Interviewer: The target is a protein-tyrosine-phosphatase from Bacteroidales: MKRVVFVCTGNACRSPFAECVLRTLLEREGIQDVEVCSMGTLSWGQNPRDEVMTRVASEMGYRMTGETAPLNHRPLSAADRIIVFTRGHRDAVTRVLGYNYWDRIILFDQWAFGTDTEVEDPNFQSEAVYRRVARHIEEGCRRKLHEFR

The starting nanobody, numbered sequentially, is: EVQLVESGGGLVQPGGSLRLSCAASGRTAYLYSVAWFRQAPGQEREFVAGIDFLDDSELYADSVRGRFTNSRDNSKNTLYLQMNSLRAEDTAVYYCAASYVDAGTVPEDPDDYNYWGQGTLVTVSS

Designer: Every structure here, and every rise, fall or tie in affinity, is computed rather than measured.

Interviewer: The first round pairs Phe53Leu in the binder's CDR2 with Tyr100His in CDR3. What happens?

Designer: Phe53 packs against target Trp44 and hydrogen-bonds through its backbone to Ser43, while Tyr100 rests on target Phe124. Predicted affinity is lower, so the starting design remains our reference. Both replacements keep those contacts, and this round alone cannot apportion the loss.

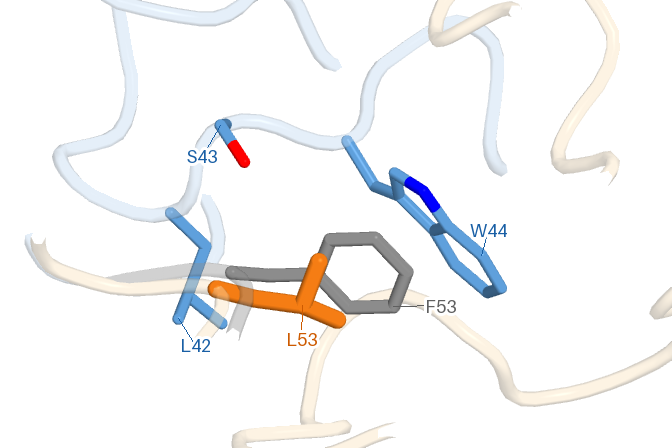
Phe53Leu beside target Leu42, Ser43 and Trp44, with the old side chain gray, the new one orange and target residues blue. Only one of the repeated predictions is pictured each time, with dashes for its possible hydrogen bonds; the text counts only contacts that most of the models share.

Interviewer: What about Phe53Ile, at that same contact with Trp44?

Designer: Predicted affinity is much lower, and no reliable binding pose emerges. Isoleucine lacks the ring and branches near the backbone, which may disturb the pairing with target Ser43.

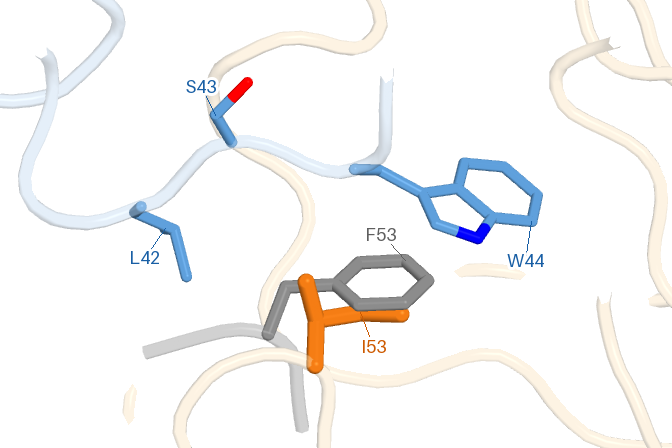
Phe53Ile with target Leu42, Ser43 and Trp44.

Interviewer: And Tyr100His alone, against target Phe124?

Designer: Predicted affinity is higher, making this the reference. Histidine still packs on Phe124, perhaps fitting better as a smaller ring. Elsewhere, binder Thr28 gains a backbone hydrogen bond to target Trp44, while binder Asn77 loses its bond to that residue. The first round's loss now points to Phe53Leu.

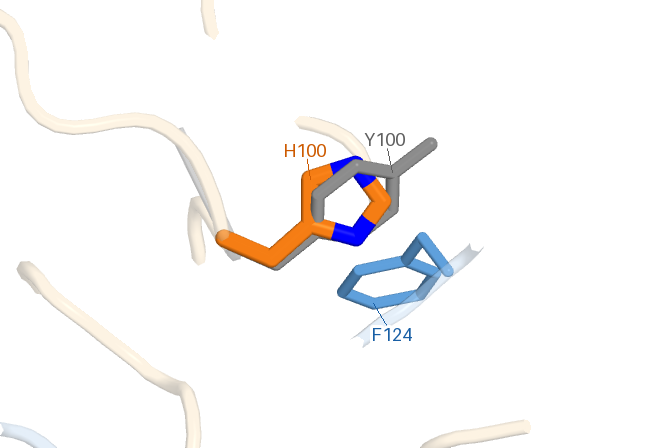
Tyr100His with target Phe124.

Interviewer: Next come Asp56Tyr in CDR2 and Tyr115Val in CDR3.

Designer: Asp56 hydrogen-bonds to target Ser43, and Tyr115 only grazes target Phe124. Together the substitutions give much lower predicted affinity and no dependable pose. Losing the small polar partner for Ser43 could matter, but the effects aren't separated here.

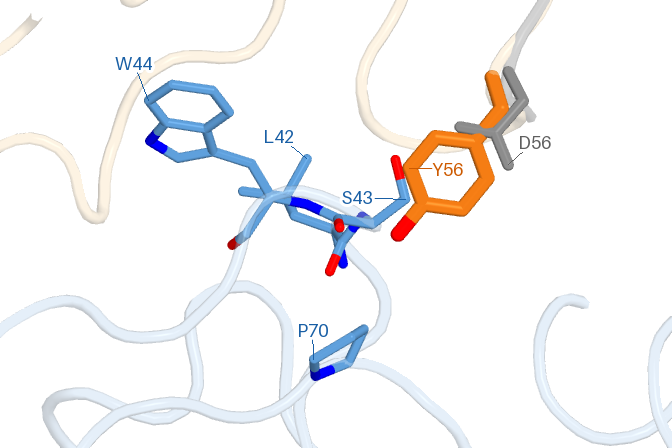
Asp56Tyr, laid onto the earlier design's pose, with target Leu42, Ser43, Trp44 and Pro70.

Interviewer: What does Tyr115Ala do to that glancing contact with Phe124?

Designer: It lowers predicted affinity. Alanine makes no lasting target contact, and CDR1 contacts shift: Thr28 loses its bond to target Trp44 and Ala29 its packing on target Asn47, although Leu31 now packs on Trp44. Tyr115 may help support the neighboring loop.

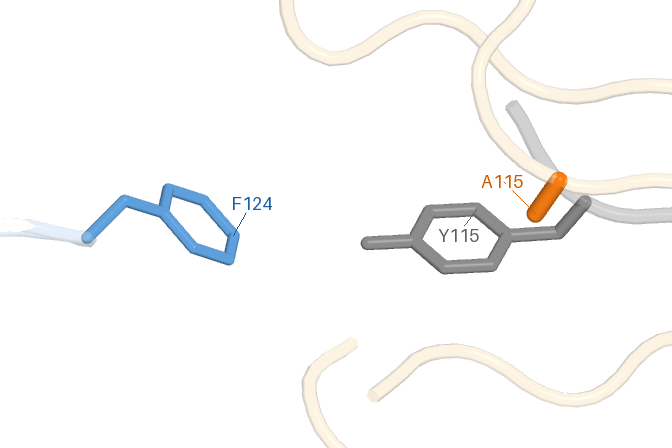
Tyr115Ala with target Phe124.

Interviewer: How does Leu31Phe in CDR1 fare?

Designer: Leu31 just brushes target Leu42 and Trp44 in the reference. With phenylalanine, predicted affinity is higher, and the substitution is carried forward. The new ring packs against Trp44, probably giving the broad indole more nonpolar surface to rest on.

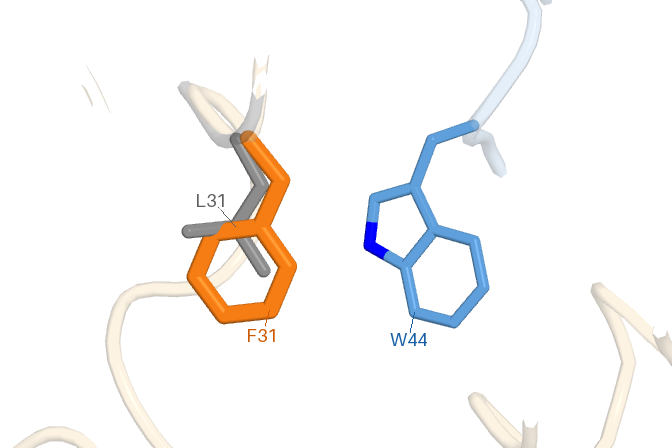
Leu31Phe with target Trp44.

Interviewer: And next door, Tyr32Arg?

Designer: Tyr32 lies against target Thr9 and Leu42. Predicted affinity comes out lower. Arginine leaves Thr9 and scarcely reaches Leu42, so a flexible, charged side chain seems a poor replacement for the ring's packing surface.

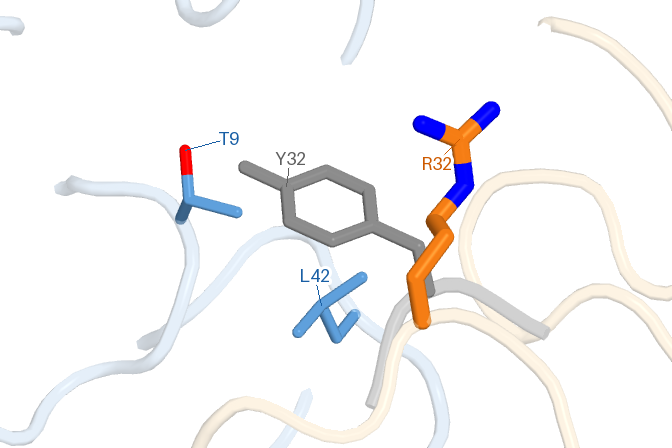
Tyr32Arg with target Thr9 and Leu42.

Interviewer: What about Leu54Arg in CDR2?

Designer: Leu54 packs on target Leu42. Predicted affinity is about unchanged, and the reference keeps leucine. Arginine makes only faint contact with target Thr41 and Leu42, which suggests that close packing here is dispensable.

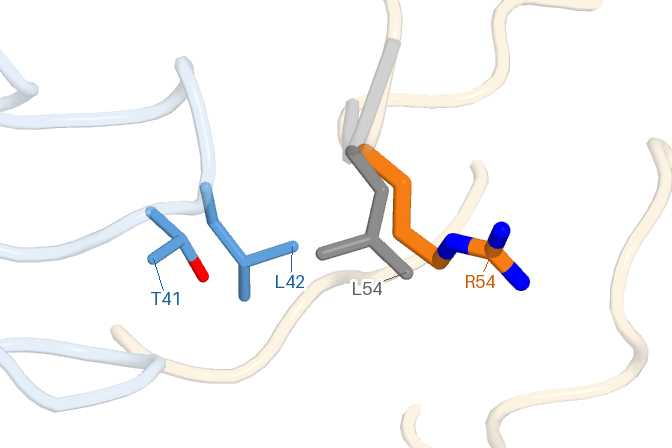
Leu54Arg with target Thr41 and Leu42.

Interviewer: Back in CDR1, what follows from Ala29Gly?

Designer: Ala29 sets its methyl group against target Asn47. Without it, predicted affinity is lower. Glycine merely skims target Gly10, Leu42 and Asn47; the likely costs are lost packing and a floppier loop.

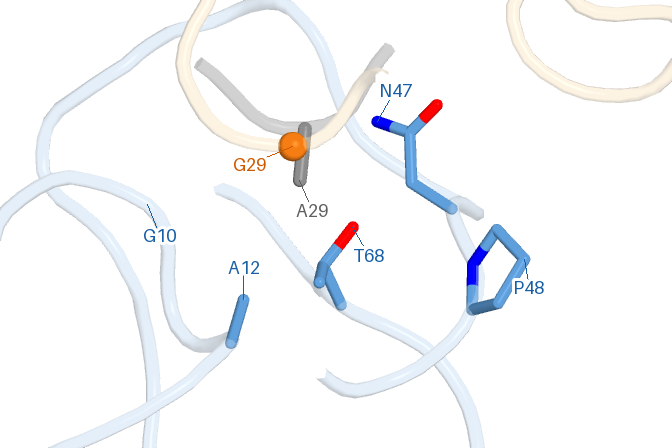
Ala29Gly with target Gly10, Ala12, Asn47, Pro48 and Thr68.

Interviewer: Now His100Tyr, which restores the original residue opposite target Phe124.

Designer: The reversal gives lower predicted affinity, so histidine is favored both with and without Phe31. Either ring packs on Phe124, and the contacts don't explain the preference.

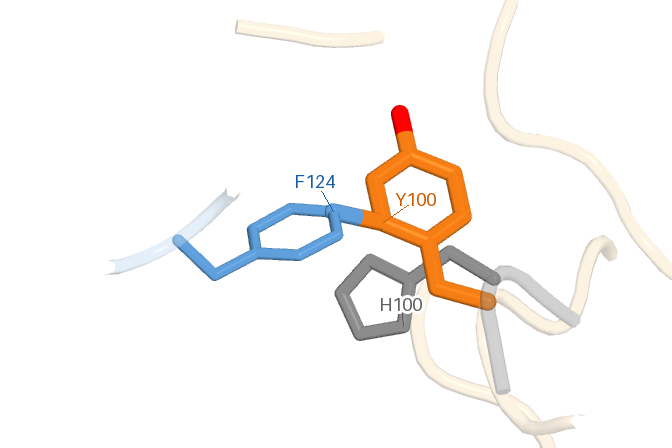
His100Tyr with target Phe124.

Interviewer: What happens with Tyr30Asn and Phe31Tyr together in CDR1?

Designer: Tyr30 packs against target Ala12, Asn123 and Phe124, and Phe31 against Trp44. Predicted affinity is far lower, with no convincing placement of the binder. Both substitutions make packing residues more polar, which may be costly, but neither can be singled out.

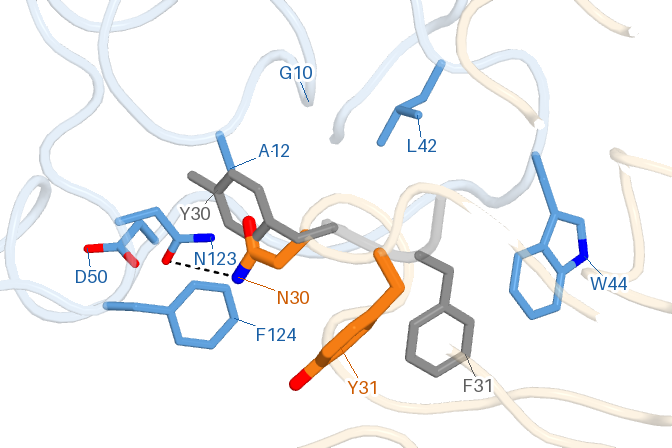
Tyr30Asn and Phe31Tyr with target Gly10, Ala12, Leu42, Trp44, Asp50, Asn123 and Phe124.

Interviewer: And Phe53Leu by itself, where the ring meets target Trp44?

Designer: Here predicted affinity is much lower. Leucine keeps the Ser43 backbone bonds and touches Trp44, but the binder's framework loses contacts: Asn74 and Leu79 no longer pack on Trp44, and Ser75 loses its backbone bond to target Gln46. Since both aliphatic replacements fare badly, the ring probably helps seat this target loop against the framework.

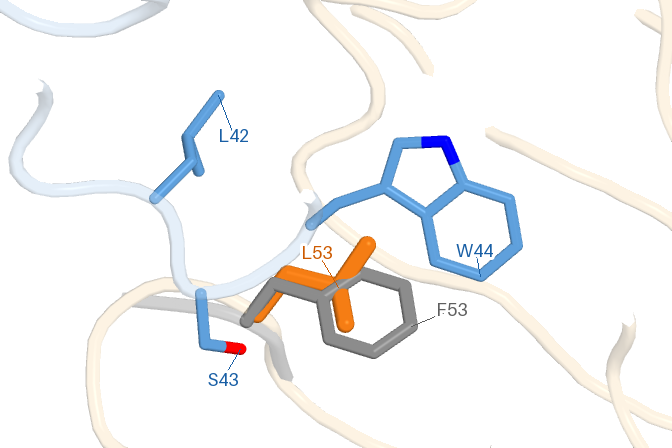
Phe53Leu with target Leu42, Ser43 and Trp44.

Interviewer: How about Asp56Phe, at the hydrogen bond to target Ser43?

Designer: The result is far lower predicted affinity, without a trustworthy pose. Phenylalanine cannot make that side-chain bond and adds bulk. This time the substitution stands alone, and it agrees with the earlier tyrosine variant in suggesting that a large ring doesn't suit this site.

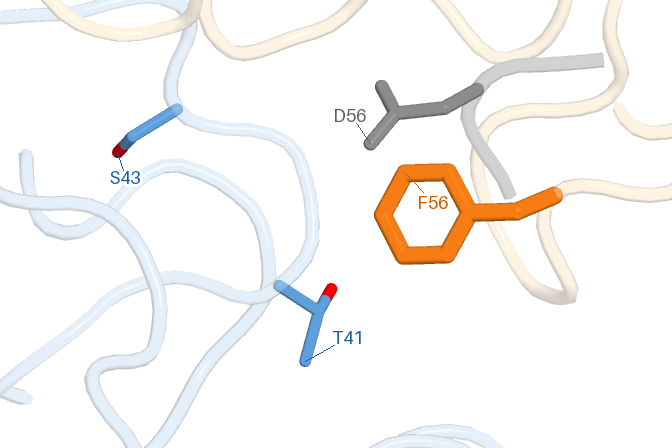
Asp56Phe with target Thr41 and Ser43.

Interviewer: What does Thr28Ile do in CDR1?

Designer: Thr28 hydrogen-bonds to target Asn47 and, through its backbone, to Trp44. Predicted affinity is sharply lower, and the binder's position is uncertain. Isoleucine keeps the branching but replaces the hydroxyl with a larger, greasy group, presumably a poor neighbor for the Asn47 amide.

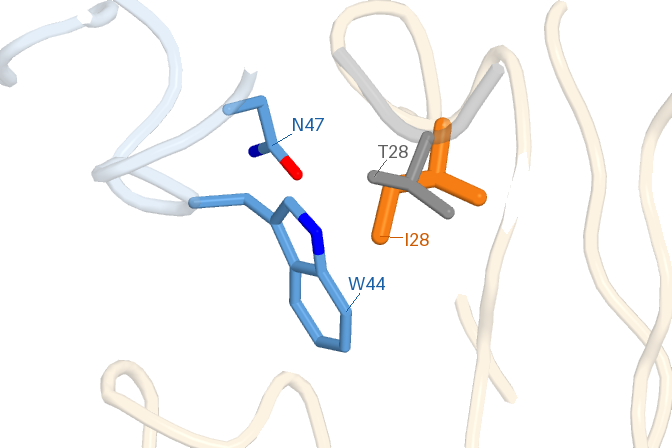
Thr28Ile with target Trp44 and Asn47.

Interviewer: And Leu54Phe, against target Leu42?

Designer: Lower predicted affinity results. The Leu42 packing disappears, and the residue's backbone bonds to target Arg95 instead. Arginine also loosened that packing at no clear cost, so the trouble may be accommodating a rigid ring.

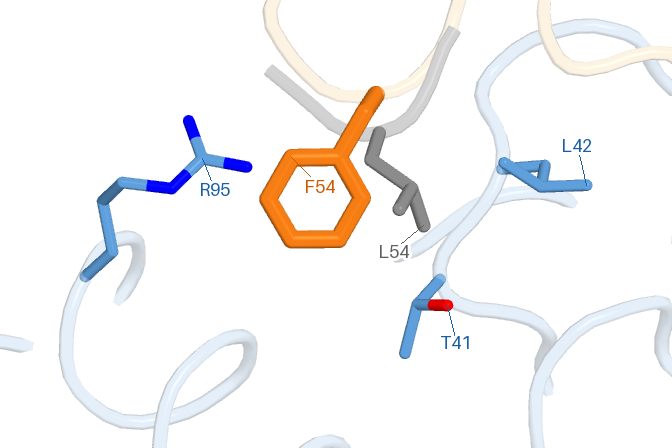
Leu54Phe with target Thr41, Leu42 and Arg95.

Interviewer: What about Arg27Lys with Tyr30Val, both in CDR1?

Designer: Arg27 forms a salt bridge with target Asp50, hydrogen-bonds to Asn123 and Tyr130, and packs on Phe124. Tyr30 contacts target Ala12, Asn123 and Phe124. Predicted affinity is higher, and the pair enters the reference. Lysine keeps arginine's contacts except Tyr130, while valine packs only on Phe124. Meanwhile, binder Phe53 gains packing on target Leu42, Arg72 a bond to the Ser43 backbone, and Asn74 packing on Gly45. Slimmer side chains may let the binder settle closer to that loop, though neither substitution can claim the credit alone.

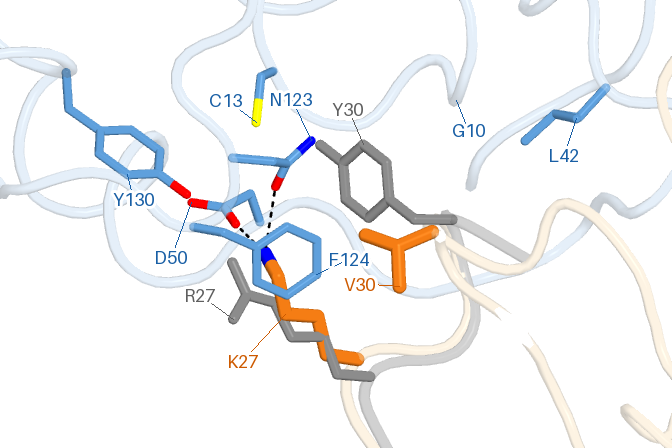
Arg27Lys and Tyr30Val with target Gly10, Cys13, Leu42, Asp50, Asn123, Phe124 and Tyr130.

Interviewer: Which design is best overall?

Designer: That one, carrying Arg27Lys, Tyr30Val, Leu31Phe and Tyr100His. Its predicted affinity is much higher than the starting design's, and its interface is modelled with confidence. The sequence is: EVQLVESGGGLVQPGGSLRLSCAASGKTAVFYSVAWFRQAPGQEREFVAGIDFLDDSELYADSVRGRFTNSRDNSKNTLYLQMNSLRAEDTAVYYCAASHVDAGTVPEDPDDYNYWGQGTLVTVSS

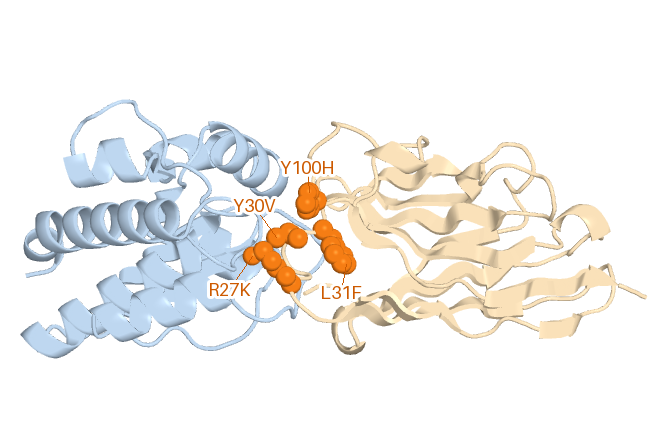
The whole final complex, with the target pale blue, the binder pale orange and side chains that differ from the start as orange spheres.

Interviewer: What does this target want from a binder?

Designer: The predictions favor a close grip on the target loop from Leu42 to Asn47. On the binder, that means phenylalanines at 31 and 53 against Trp44, tyrosine at 32 against Thr9 and Leu42, and a small polar partner for Ser43, here Asp56. Thr28 and Ala29 meet Asn47 with a hydrogen bond and compact packing. Framework residues Arg72, Asn74, Ser75, Asn77 and Leu79 complete the grip, although none was varied.

Around target Asp50 and Phe124, the favored design places a positive charge at 27, valine at 30 and histidine at 100, and it retains Tyr115 despite that residue's slight contact. Position 54 tolerates leucine or arginine.

The predictions argue against leucine or isoleucine at 53, aromatic rings at 54 or 56, arginine at 32, isoleucine at 28, glycine at 29, alanine at 115, and making 30 and 31 more polar together.